Designing a minibinder against a DUF3037 domain-containing protein

A tyrosine on a helix is the landmark of this site on a DUF3037 domain-containing protein from Parapedobacter. Around it lie small and hydrophobic side chains, several basic residues and a loop carrying an aspartate. Nothing here is measured: the structures are predictions, and each effect is a computed estimate of how well the two chains fit.

Target sequence: MNAKTYNHALLQYRHSQALGEVMNIGLIAYFPTHRQLAFLYPENLNRLRFAYNIIPEKTIRGYFSVFSKRVEEFNANPGLFPKGKIDESFQRFVENEFLPADSSALQFGQYCTSVLYTDDIEHIKAQLYNQYLSVFQH

Starting binder, 94 residues: SKSIKTAKEVIKNIKKVKKFKKIPKIKEILKDVEKIVKEIEEEFEVEDGGLIAILVALDMLSEEYNISEENLKKLRKFFNKNYKKKAKEIEKEN

Backbone model:
């Protein structure tokens, strides 16, 4: 009943509206028990390049860098962010501090709450990467 | 767009702050921030993503202009603090 949980969502890339498809290119997670935010992304974007030939890779990597820095800022000094908002609604916090819901090329989606099955959040991050992002390693 | 108007206003305020006037080529850097934000919004069709686009632009420009880590942190902190405040003011005017 009072199982510990964590939240996560996928960073999704829409190459064009006409294609009607989205690819998962990153993941944001929040661990309330540890008060830790994490952003995960693949080492390369080969899957996108194979699918679409031409992608705005420099801009996408810029977003990876900024999101990673914002996560570091949150973890180092959460007082720079609206207090308590992440615990009220993970989705609303991400939309306010990372990307609004109506972004067309990049959006966070597929928000989930999962059971914290171990206190080793590095293990959980590795599992999330393997489940959602590892296809980009090649 | 509302994002571009907000970015312009925050940039205008940065130009008034004494500590930022000492950053080498600050006027060129800020002009290029605005240009890159416009390019990102056109390329990605991102509505109202101006703060994050500004931060992306600063990261790109830090290599081109050799912006020191200390100065980059000051600029990022100013934009983080002031962008949402100015965006709210612009919304209330409409």
């Amino acid at each position: 009943m009072n199982a510990k949980t964590y939240n996560h969502a996928l960073l999704q890339y829409r190459h064009s509206q006409a294609l009607g498809e989205v690819m998962n290119i990153g993941l944001i997670a929040y661990f309330p028990t540890h008060r830790q935010l994490a952003f995960l992304y693949p080492e390369n974007l080969n899957r996108l390049r194979f699918a679409y030939n031409i992608i705005p890779e420099k801009t996408i990597r810029g977003y990876f860098s900024v999101f990673s820095k914002r996560v570091e800022e949150f973890n180092a000094n959460p007082g720079l962010f609206p207090k308590g908002k992440i615990d009220e609604s993970f989705q609303r916090f991400v939309e306010n501090e990372f990307l609004p819901a109506d972004s067309s090329a990049l959006q966070f989606g597929q928000y989930c709450t999962s059971v914290l099955y171990t206190d080793d959040i590095e293990h959980i991050k590795a599992q999330l990467y393997n489940q959602y992002l590892s296809v980009f390693q090649h | 767009s509302k994002s571009i108007k907000t970015a312009k206003e925050v940039i205008k305020n940065i130009k008034k702050v004494k500590k930022f006037k000492k950053i080498p080529k600050i006027k060129e850097i800020l002009k290029d921030v605005e240009k890159i934000v416009k390019e990102i919004e056109e390329e990605f069709e991102v509505e109202d993503g101006g703060l994050i686009a500004i931060l992306v632009a600063l990261d790109m420009l830090s290599e081109e202009y050799n912006i020191s880590e200390e100065n980059l942190k000051k600029l990022r902190k100013f934009f983080n603090k002031n962008y949402k405040k100015k965006a709210k003011e612009i919304e209330k005017e409409n």

That tyrosine is target Tyr63. The binder meets it with Ile40 and Phe44 from helix 3 and with Ile52 and Val56 from helix 4. The loop joining these helices lies beside the target loop around Asp102, while helix 5 reaches target Lys69, Arg70, Glu73 and Glu97. Each mutant is made from, and compared with, the current lead, meaning the best design so far.

1. E47K+V56L. Binder Glu47, in the loop, has no stable partner, while Val56 rests against target Gly62, Tyr63 and Val66. Predicted binding is weaker, so the starting design remains the current lead. Lys47 reaches target Asp102, but Leu56 loses Val66, and contacts with target Thr59 and Ser65 disappear elsewhere. Leucine may be too long for a spot where the helices approach closely.

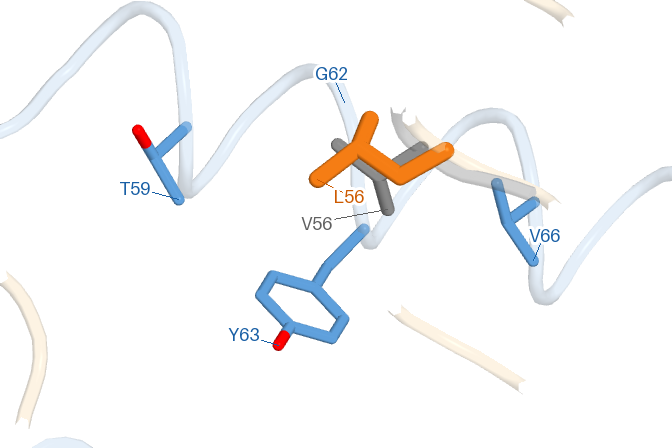
V56L beside target Gly62, Tyr63 and Val66, with the old side chain gray, the new one orange and target residues blue. Throughout, dashed lines are the polar contacts of just the one model drawn; the text counts only contacts that most of the models share.

2. V46T+D48K. In the binder loop, Val46 only grazes target Ser104, and Asp48 target Pro100. This mutant is a better predicted binder and becomes the current lead. Thr46 hydrogen-bonds to target Asp102, and Lys48 adds a backbone hydrogen bond to it while lying against Pro100. A hydroxyl and a switch to positive charge both plausibly suit this acidic neighbor.

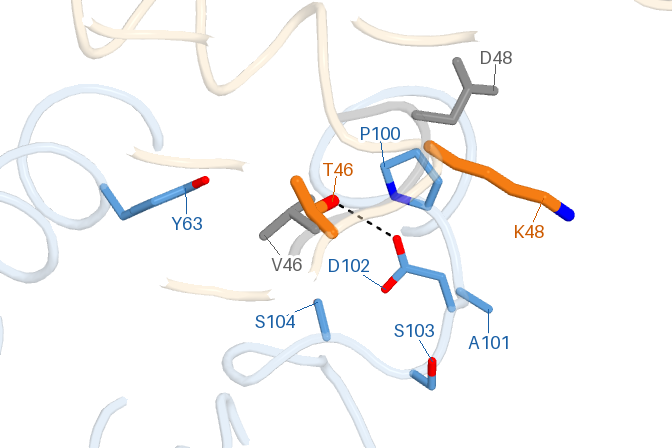
V46T+D48K beside target Pro100, Asp102 and Ser104.

3. I40Y+E45D. Binder Ile40 sits against target Thr59 and Tyr63, and loop residue Glu45 brushes target Gln17, Ser103 and Ser104. The modelled interaction gets much weaker, and both substitutions are dropped. The binder cannot be placed reliably, so there are no new contacts to read. A tyrosine ring may overfill the space at position 40.

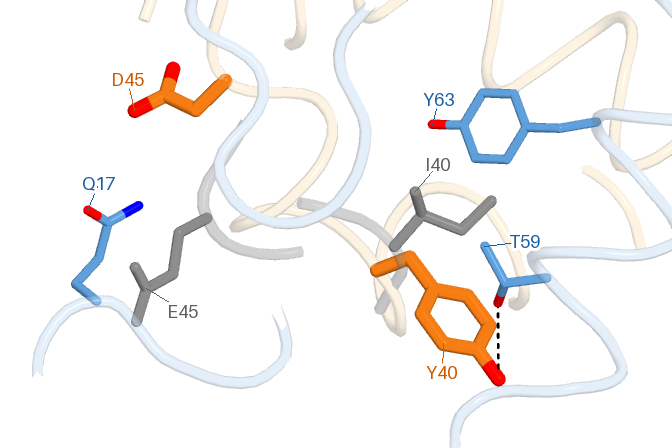
I40Y+E45D with target Gln17, Thr59 and Tyr63.

4. K48Y+M60I. Binder Lys48 engages target Pro100 and Asp102, and Met60, on helix 4, lies against target Lys58 and Thr59. The result is a far poorer predicted binder, which is set aside. Tyr48 keeps Pro100 but loses the hydrogen bond to Asp102, and Ile60 touches only Lys58. Trading a positive charge for a bulky ring near Asp102 is a likely cost, though neither substitution is tested alone.

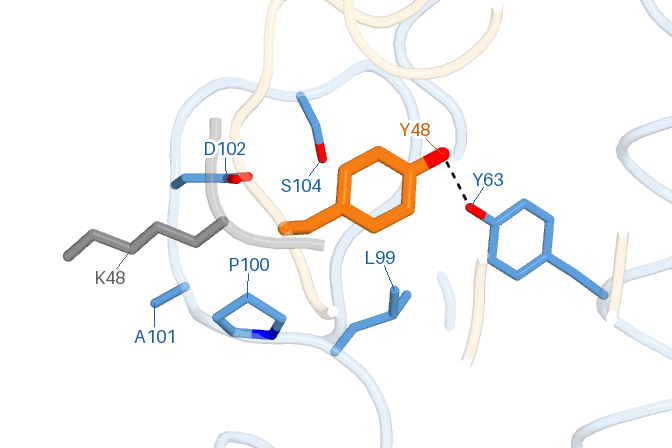
K48Y beside target Pro100 and Asp102.

5. I52P+M60R. Binder Ile52 nestles among target Tyr63, Val66, Phe67, Arg70 and Phe98, and Met60 meets target Lys58 and Thr59. Predicted binding is weaker, and the current lead stands. Pro52 keeps Tyr63 but exchanges the rest for target Leu99 and Pro100. Arg60 hydrogen-bonds to Thr59 while approaching the equally positive Lys58. Poorer hydrophobic packing and charge repulsion could both contribute.

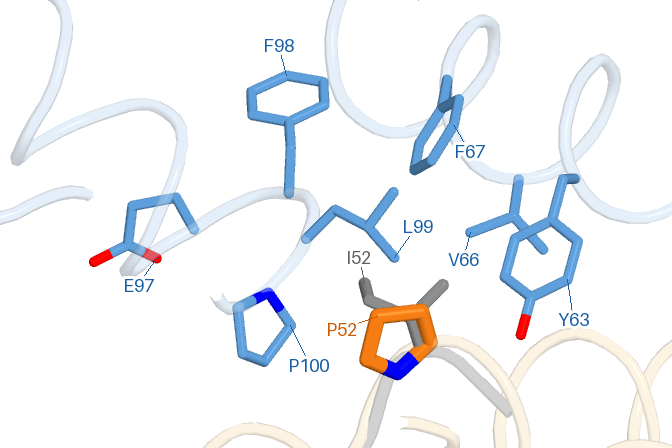
I52P among target Tyr63, Val66, Phe98 and Pro100.

6. E47K+D59A. Binder Glu47 now has a backbone hydrogen bond to target Asp102. Asp59, on helix 4, hydrogen-bonds to target Ser65 and forms a salt bridge with target Lys69. The modelled interaction gets stronger, and both substitutions carry forward. Lys47 keeps the backbone bond, probably with a more suitable charge. Ala59 makes only glancing contact, but binder Glu69 takes over the salt bridge. Binder Thr46 loses its bond to Asp102, and Ile40 its contact with target Tyr63, so a design can improve while giving up contacts.

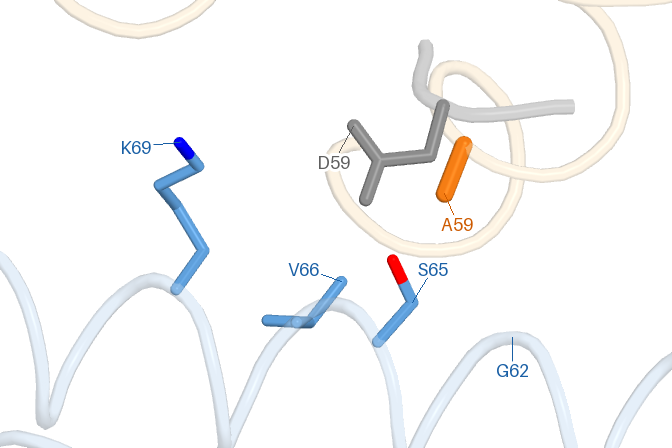
D59A facing target Ser65, Val66 and Lys69.

7. F44Y+V56L. Binder Phe44 fits among target Pro56, Thr59, Tyr63, Ala105 and Leu106, with a backbone-to-backbone hydrogen bond to Ala105. Val56 covers target Gly62, Tyr63 and Val66. Predicted binding is much weaker, and the mutant is discarded. No trustworthy arrangement of the complex emerges. Both substitutions enlarge closely packed residues, so crowding is a reasonable guess.

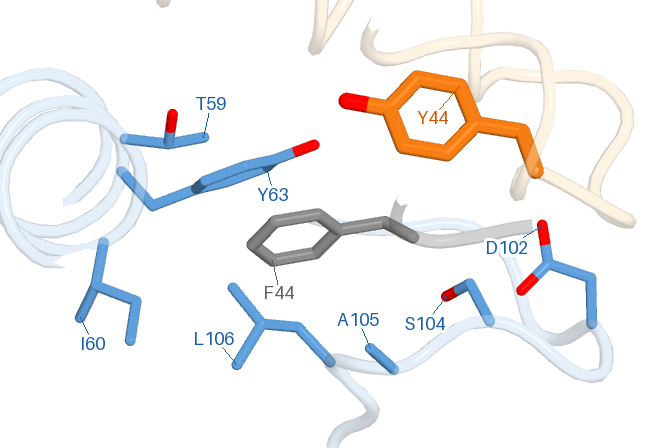
F44Y, laid onto the earlier design's pose, with target Thr59, Tyr63, Ala105 and Leu106.

8. E43N+R76F. Binder Glu43, on helix 3, touches target Pro56. Arg76, on helix 5, lies against target Lys69 despite their like charges and forms a salt bridge with target Glu73. This is a much poorer predicted binder and is not kept. Its placement is too uncertain to assign contacts, although phenylalanine's inability to form that salt bridge may matter.

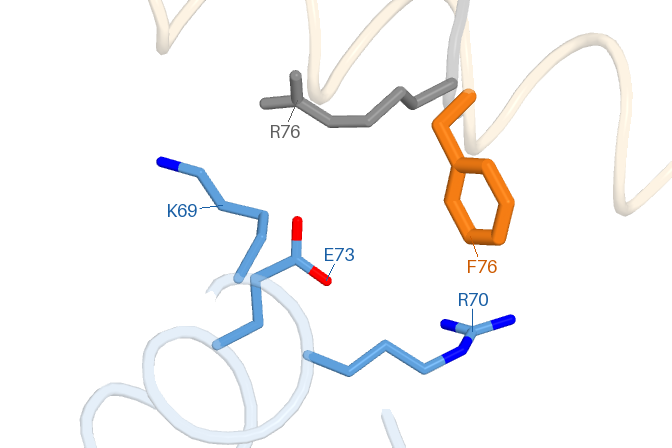
R76F, laid onto the earlier design's pose, with target Lys69, Arg70 and Glu73.

9. E43K+K48E. Two binder charges are reversed: Glu43, against target Pro56, and Lys48, against target Pro100 and bonded to Asp102. The modelled interaction gets weaker, leaving the current lead in place. Lys43 finds no lasting partner. Glu48 touches Pro100 and Asp102 but loses the hydrogen bond, and the two neighboring carboxylates probably repel. Binder Arg76 also loses its salt bridge.

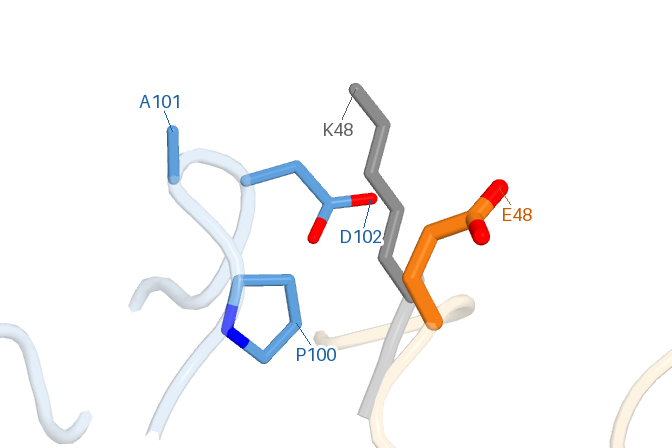
K48E beside target Pro100, Ala101 and Asp102.

10. E45K+M60I. Binder Glu45 skims target Gln17, Ser103 and Ser104, and Met60 contacts target Lys58 and Thr59. Predicted binding is stronger, making this the current lead. Lys45 only skims the serines and Ile60 keeps just Lys58, so contacts do not explain the gain. A more positive loop may suit target Asp102 at a distance. Since M60I is acceptable here, K48Y looks the likelier cause of the drop in mutant 4.

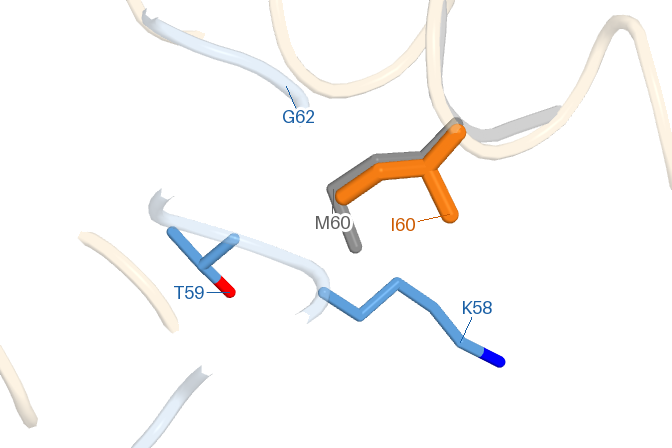
M60I beside target Lys58, Thr59 and Gly62.

11. I36S+F44L. On binder helix 3, Ile36 has no regular target contact, while Phe44 sits among target Pro56, Thr59, Ala105 and Leu106. Predicted binding is about the same, and the current lead stays. Leu44 trades Pro56 for target Tyr63 and keeps the backbone bond to Ala105. Gains elsewhere, including a hydrogen bond from binder Glu43 to Thr59, may offset lost bonds to target Asp102 and Lys69.

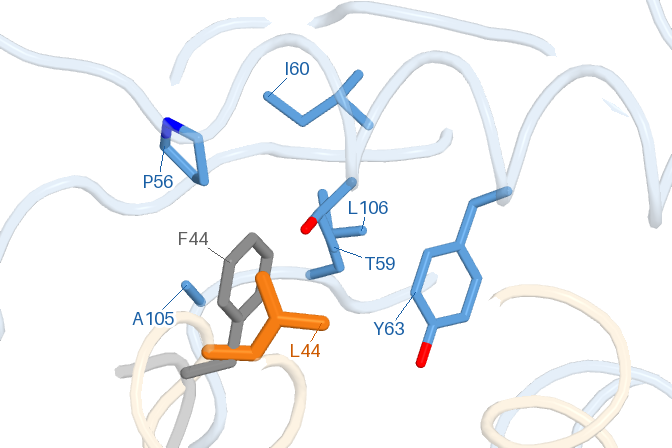
F44L among target Pro56, Tyr63, Ala105 and Leu106.

12. F44L+L72Y. Binder Phe44, in the same pocket, is changed along with Leu72, a helix 5 residue without a consistent target partner. The modelled interaction is essentially unchanged, and neither substitution is adopted. Leu44 behaves as before, the loop again loses its bonds to target Asp102, and Tyr72 reaches target Lys69. Position 44 apparently does not require an aromatic ring.

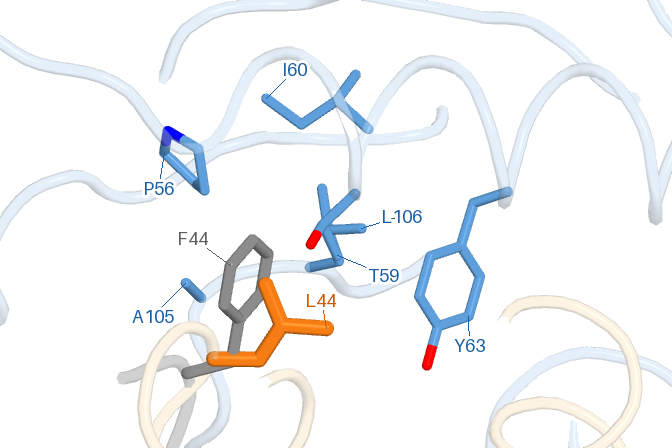
F44L with target Thr59, Tyr63, Ala105 and Leu106.

13. K45E+G49L. In the binder loop, Lys45 lightly touches target Ser103 and Ser104, and Gly49 does the same at target Pro100 and Asp102. Predicted binding is far weaker, so the pair is rejected. Both new residues make only slight contact, and binder Lys48 loses its bond to Asp102. The restored negative charge may be unfavorable, and the loop may need glycine's flexibility to hold its shape.

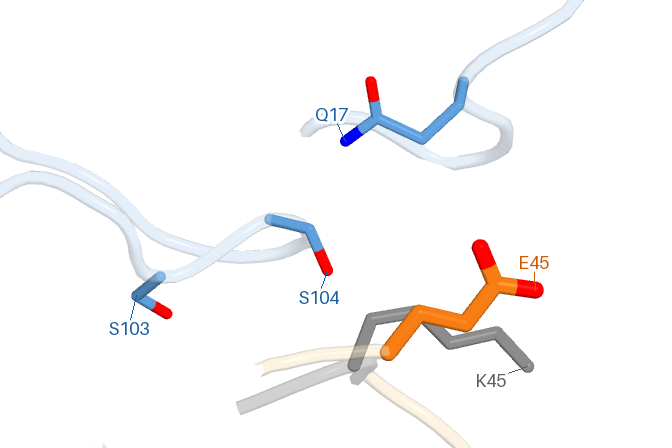
K45E near target Gln17, Ser103 and Ser104.

14. K47L+K84D. Binder Lys47 has a backbone hydrogen bond to target Asp102, and Lys84, on helix 5, pairs with target Glu97. The mutant is a poorer predicted binder and goes no further. Leu47 hardly meets Asp102, while Asp84 forms a salt bridge with target Lys83 instead. Each substitution removes a positive charge beside a target carboxylate, which may explain the loss.

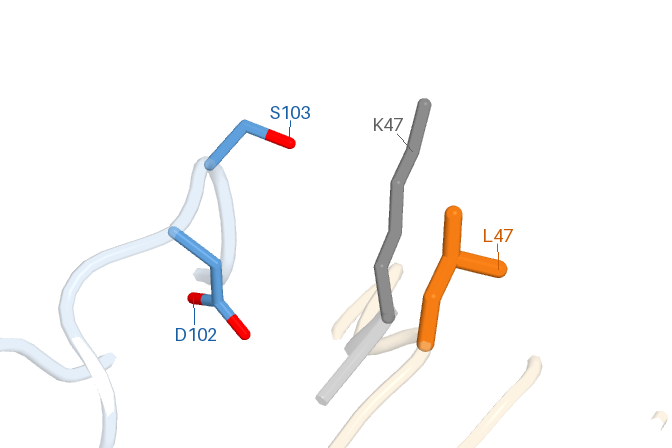
K47L near target Asp102 and Ser103.

15. K47R+L55F. Binder Lys47 is bonded to target Asp102, and Leu55, on helix 4, leans on target Val66. Predicted binding holds roughly level, and the current lead is retained. Arg47 keeps the backbone bond and adds packing against Asp102, while Phe55 still covers Val66. Preserving charge and hydrophobicity seems sufficient here, although helix 5 loses its links to target Arg70 and Glu97.

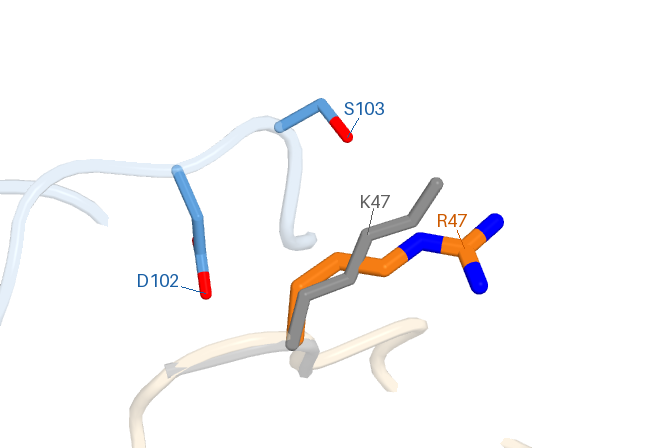
K47R near target Asp102 and Ser103.

16. V56L+N80K. Binder Val56 lies on target Gly62, Tyr63 and Val66, and Asn80, on helix 5, hydrogen-bonds to target Arg70. The modelled interaction gets far weaker, and neither change survives. The prediction yields no dependable binding geometry. Lys80 could repel Arg70, and V56L has now accompanied a loss with three different partners, suggesting a size limit at position 56.

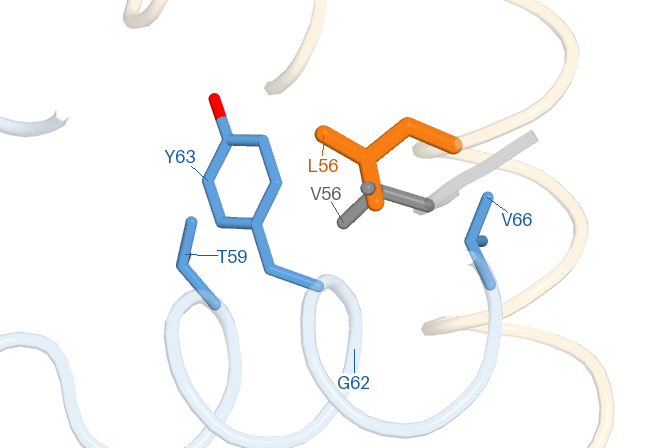
V56L with target Gly62, Tyr63 and Val66.

17. I40L+N80S. Binder Ile40 contacts target Thr59, and Asn80 bonds to target Arg70. These changes give a poorer predicted binder and are left behind. Leu40 only grazes Thr59 and target Tyr63, Ser80 has no steady partner, and binder Lys84 loses its salt bridge. Serine may be too short to reach Arg70, and leucine's branching may fit less well than isoleucine's.

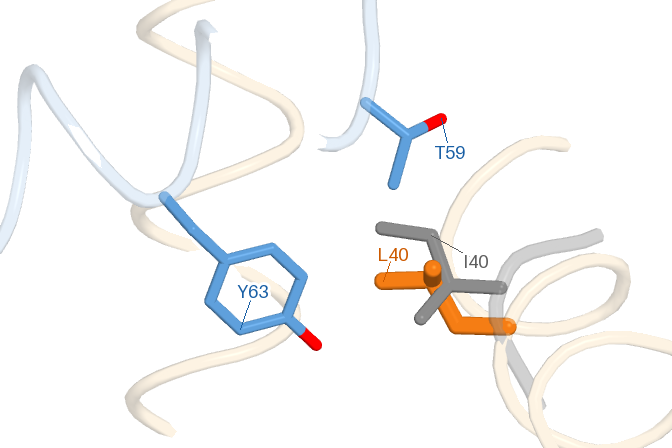
I40L beside target Thr59 and Tyr63.

18. K48P+A59D. Binder Lys48 lies against target Pro100 and Asp102, with a backbone bond to the latter, while Ala59 brushes target Gly62, Ser65 and Val66. Predicted binding is much weaker, and the current lead holds. Asp59 regains its bonds to target Ser65 and Lys69 as binder Glu69 loses its salt bridge, and both loop bonds to Asp102 vanish. Proline, being rigid and lacking a backbone NH, probably disrupts the loop.

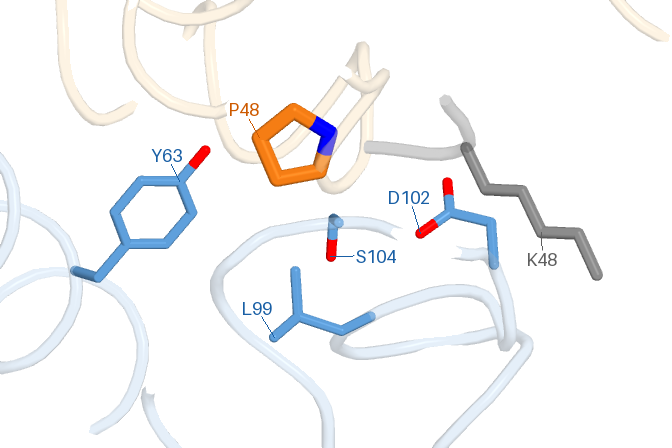
K48P, with the old binder laid onto the new pose, near target Leu99, Asp102 and Ser104.

19. F44Y+E69R. Binder Phe44 fills its pocket and bonds to the backbone of target Ala105, while Glu69, on helix 5, pairs with target Lys69. The modelled interaction gets much weaker, and the mutant is dropped. Tyr44 keeps the packing but loses the backbone bond, Arg69 has no stable partner, and binder Lys48 lets go of target Asp102. Both F44Y mutants fare badly, hinting that the hydroxyl fits poorly, though the charge reversal may also contribute.

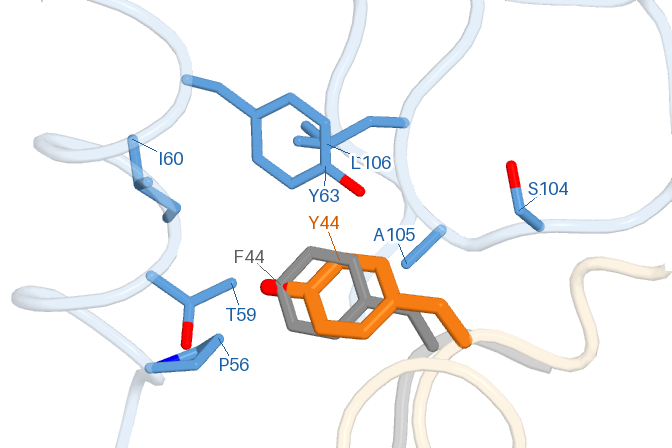
F44Y among target Pro56, Thr59, Ala105 and Leu106.

The best design overall is mutant 10, which carries E45K+V46T+E47K+D48K+D59A+M60I. It is a far better predicted binder than the starting design, and its interface is modelled with confidence.

Final sequence: SKSIKTAKEVIKNIKKVKKFKKIPKIKEILKDVEKIVKEIEEEFKTKKGGLIAILVALAILSEEYNISEENLKKLRKFFNKNYKKKAKEIEKEN

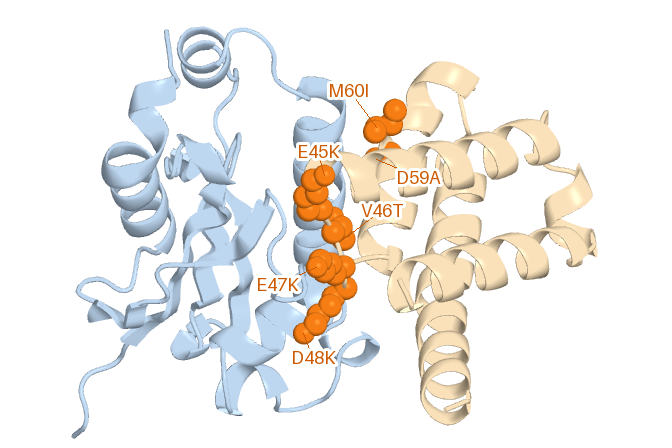
The whole final complex, with the target pale blue, the binder pale orange and side chains that differ from the start as orange spheres.

Against this target, the predictions favor a closely fitted hydrophobic center: binder Ile40 on target Thr59, phenylalanine or leucine at 44 beside target Ala105 and Leu106, and binder Ile52, Leu55 and Val56 over target Tyr63 and Val66. They also favor a positive loop facing target Asp102, with lysine at 45 and 48, lysine or arginine at 47, Gly49 retained and the backbone free to hydrogen-bond. At the rim, alanine suffices at binder position 59, while binder Glu69, Asn80 and Lys84 complement target Lys69, Arg70 and Glu97 respectively.

The predictions disfavor tyrosine at binder positions 40 and 44, leucine at 40 and 56, proline at 48 and 52, acidic residues in the loop, loss of its positive charges, and charge reversals on helix 5. Because all substitutions come in pairs, each preference at a single position remains an inference.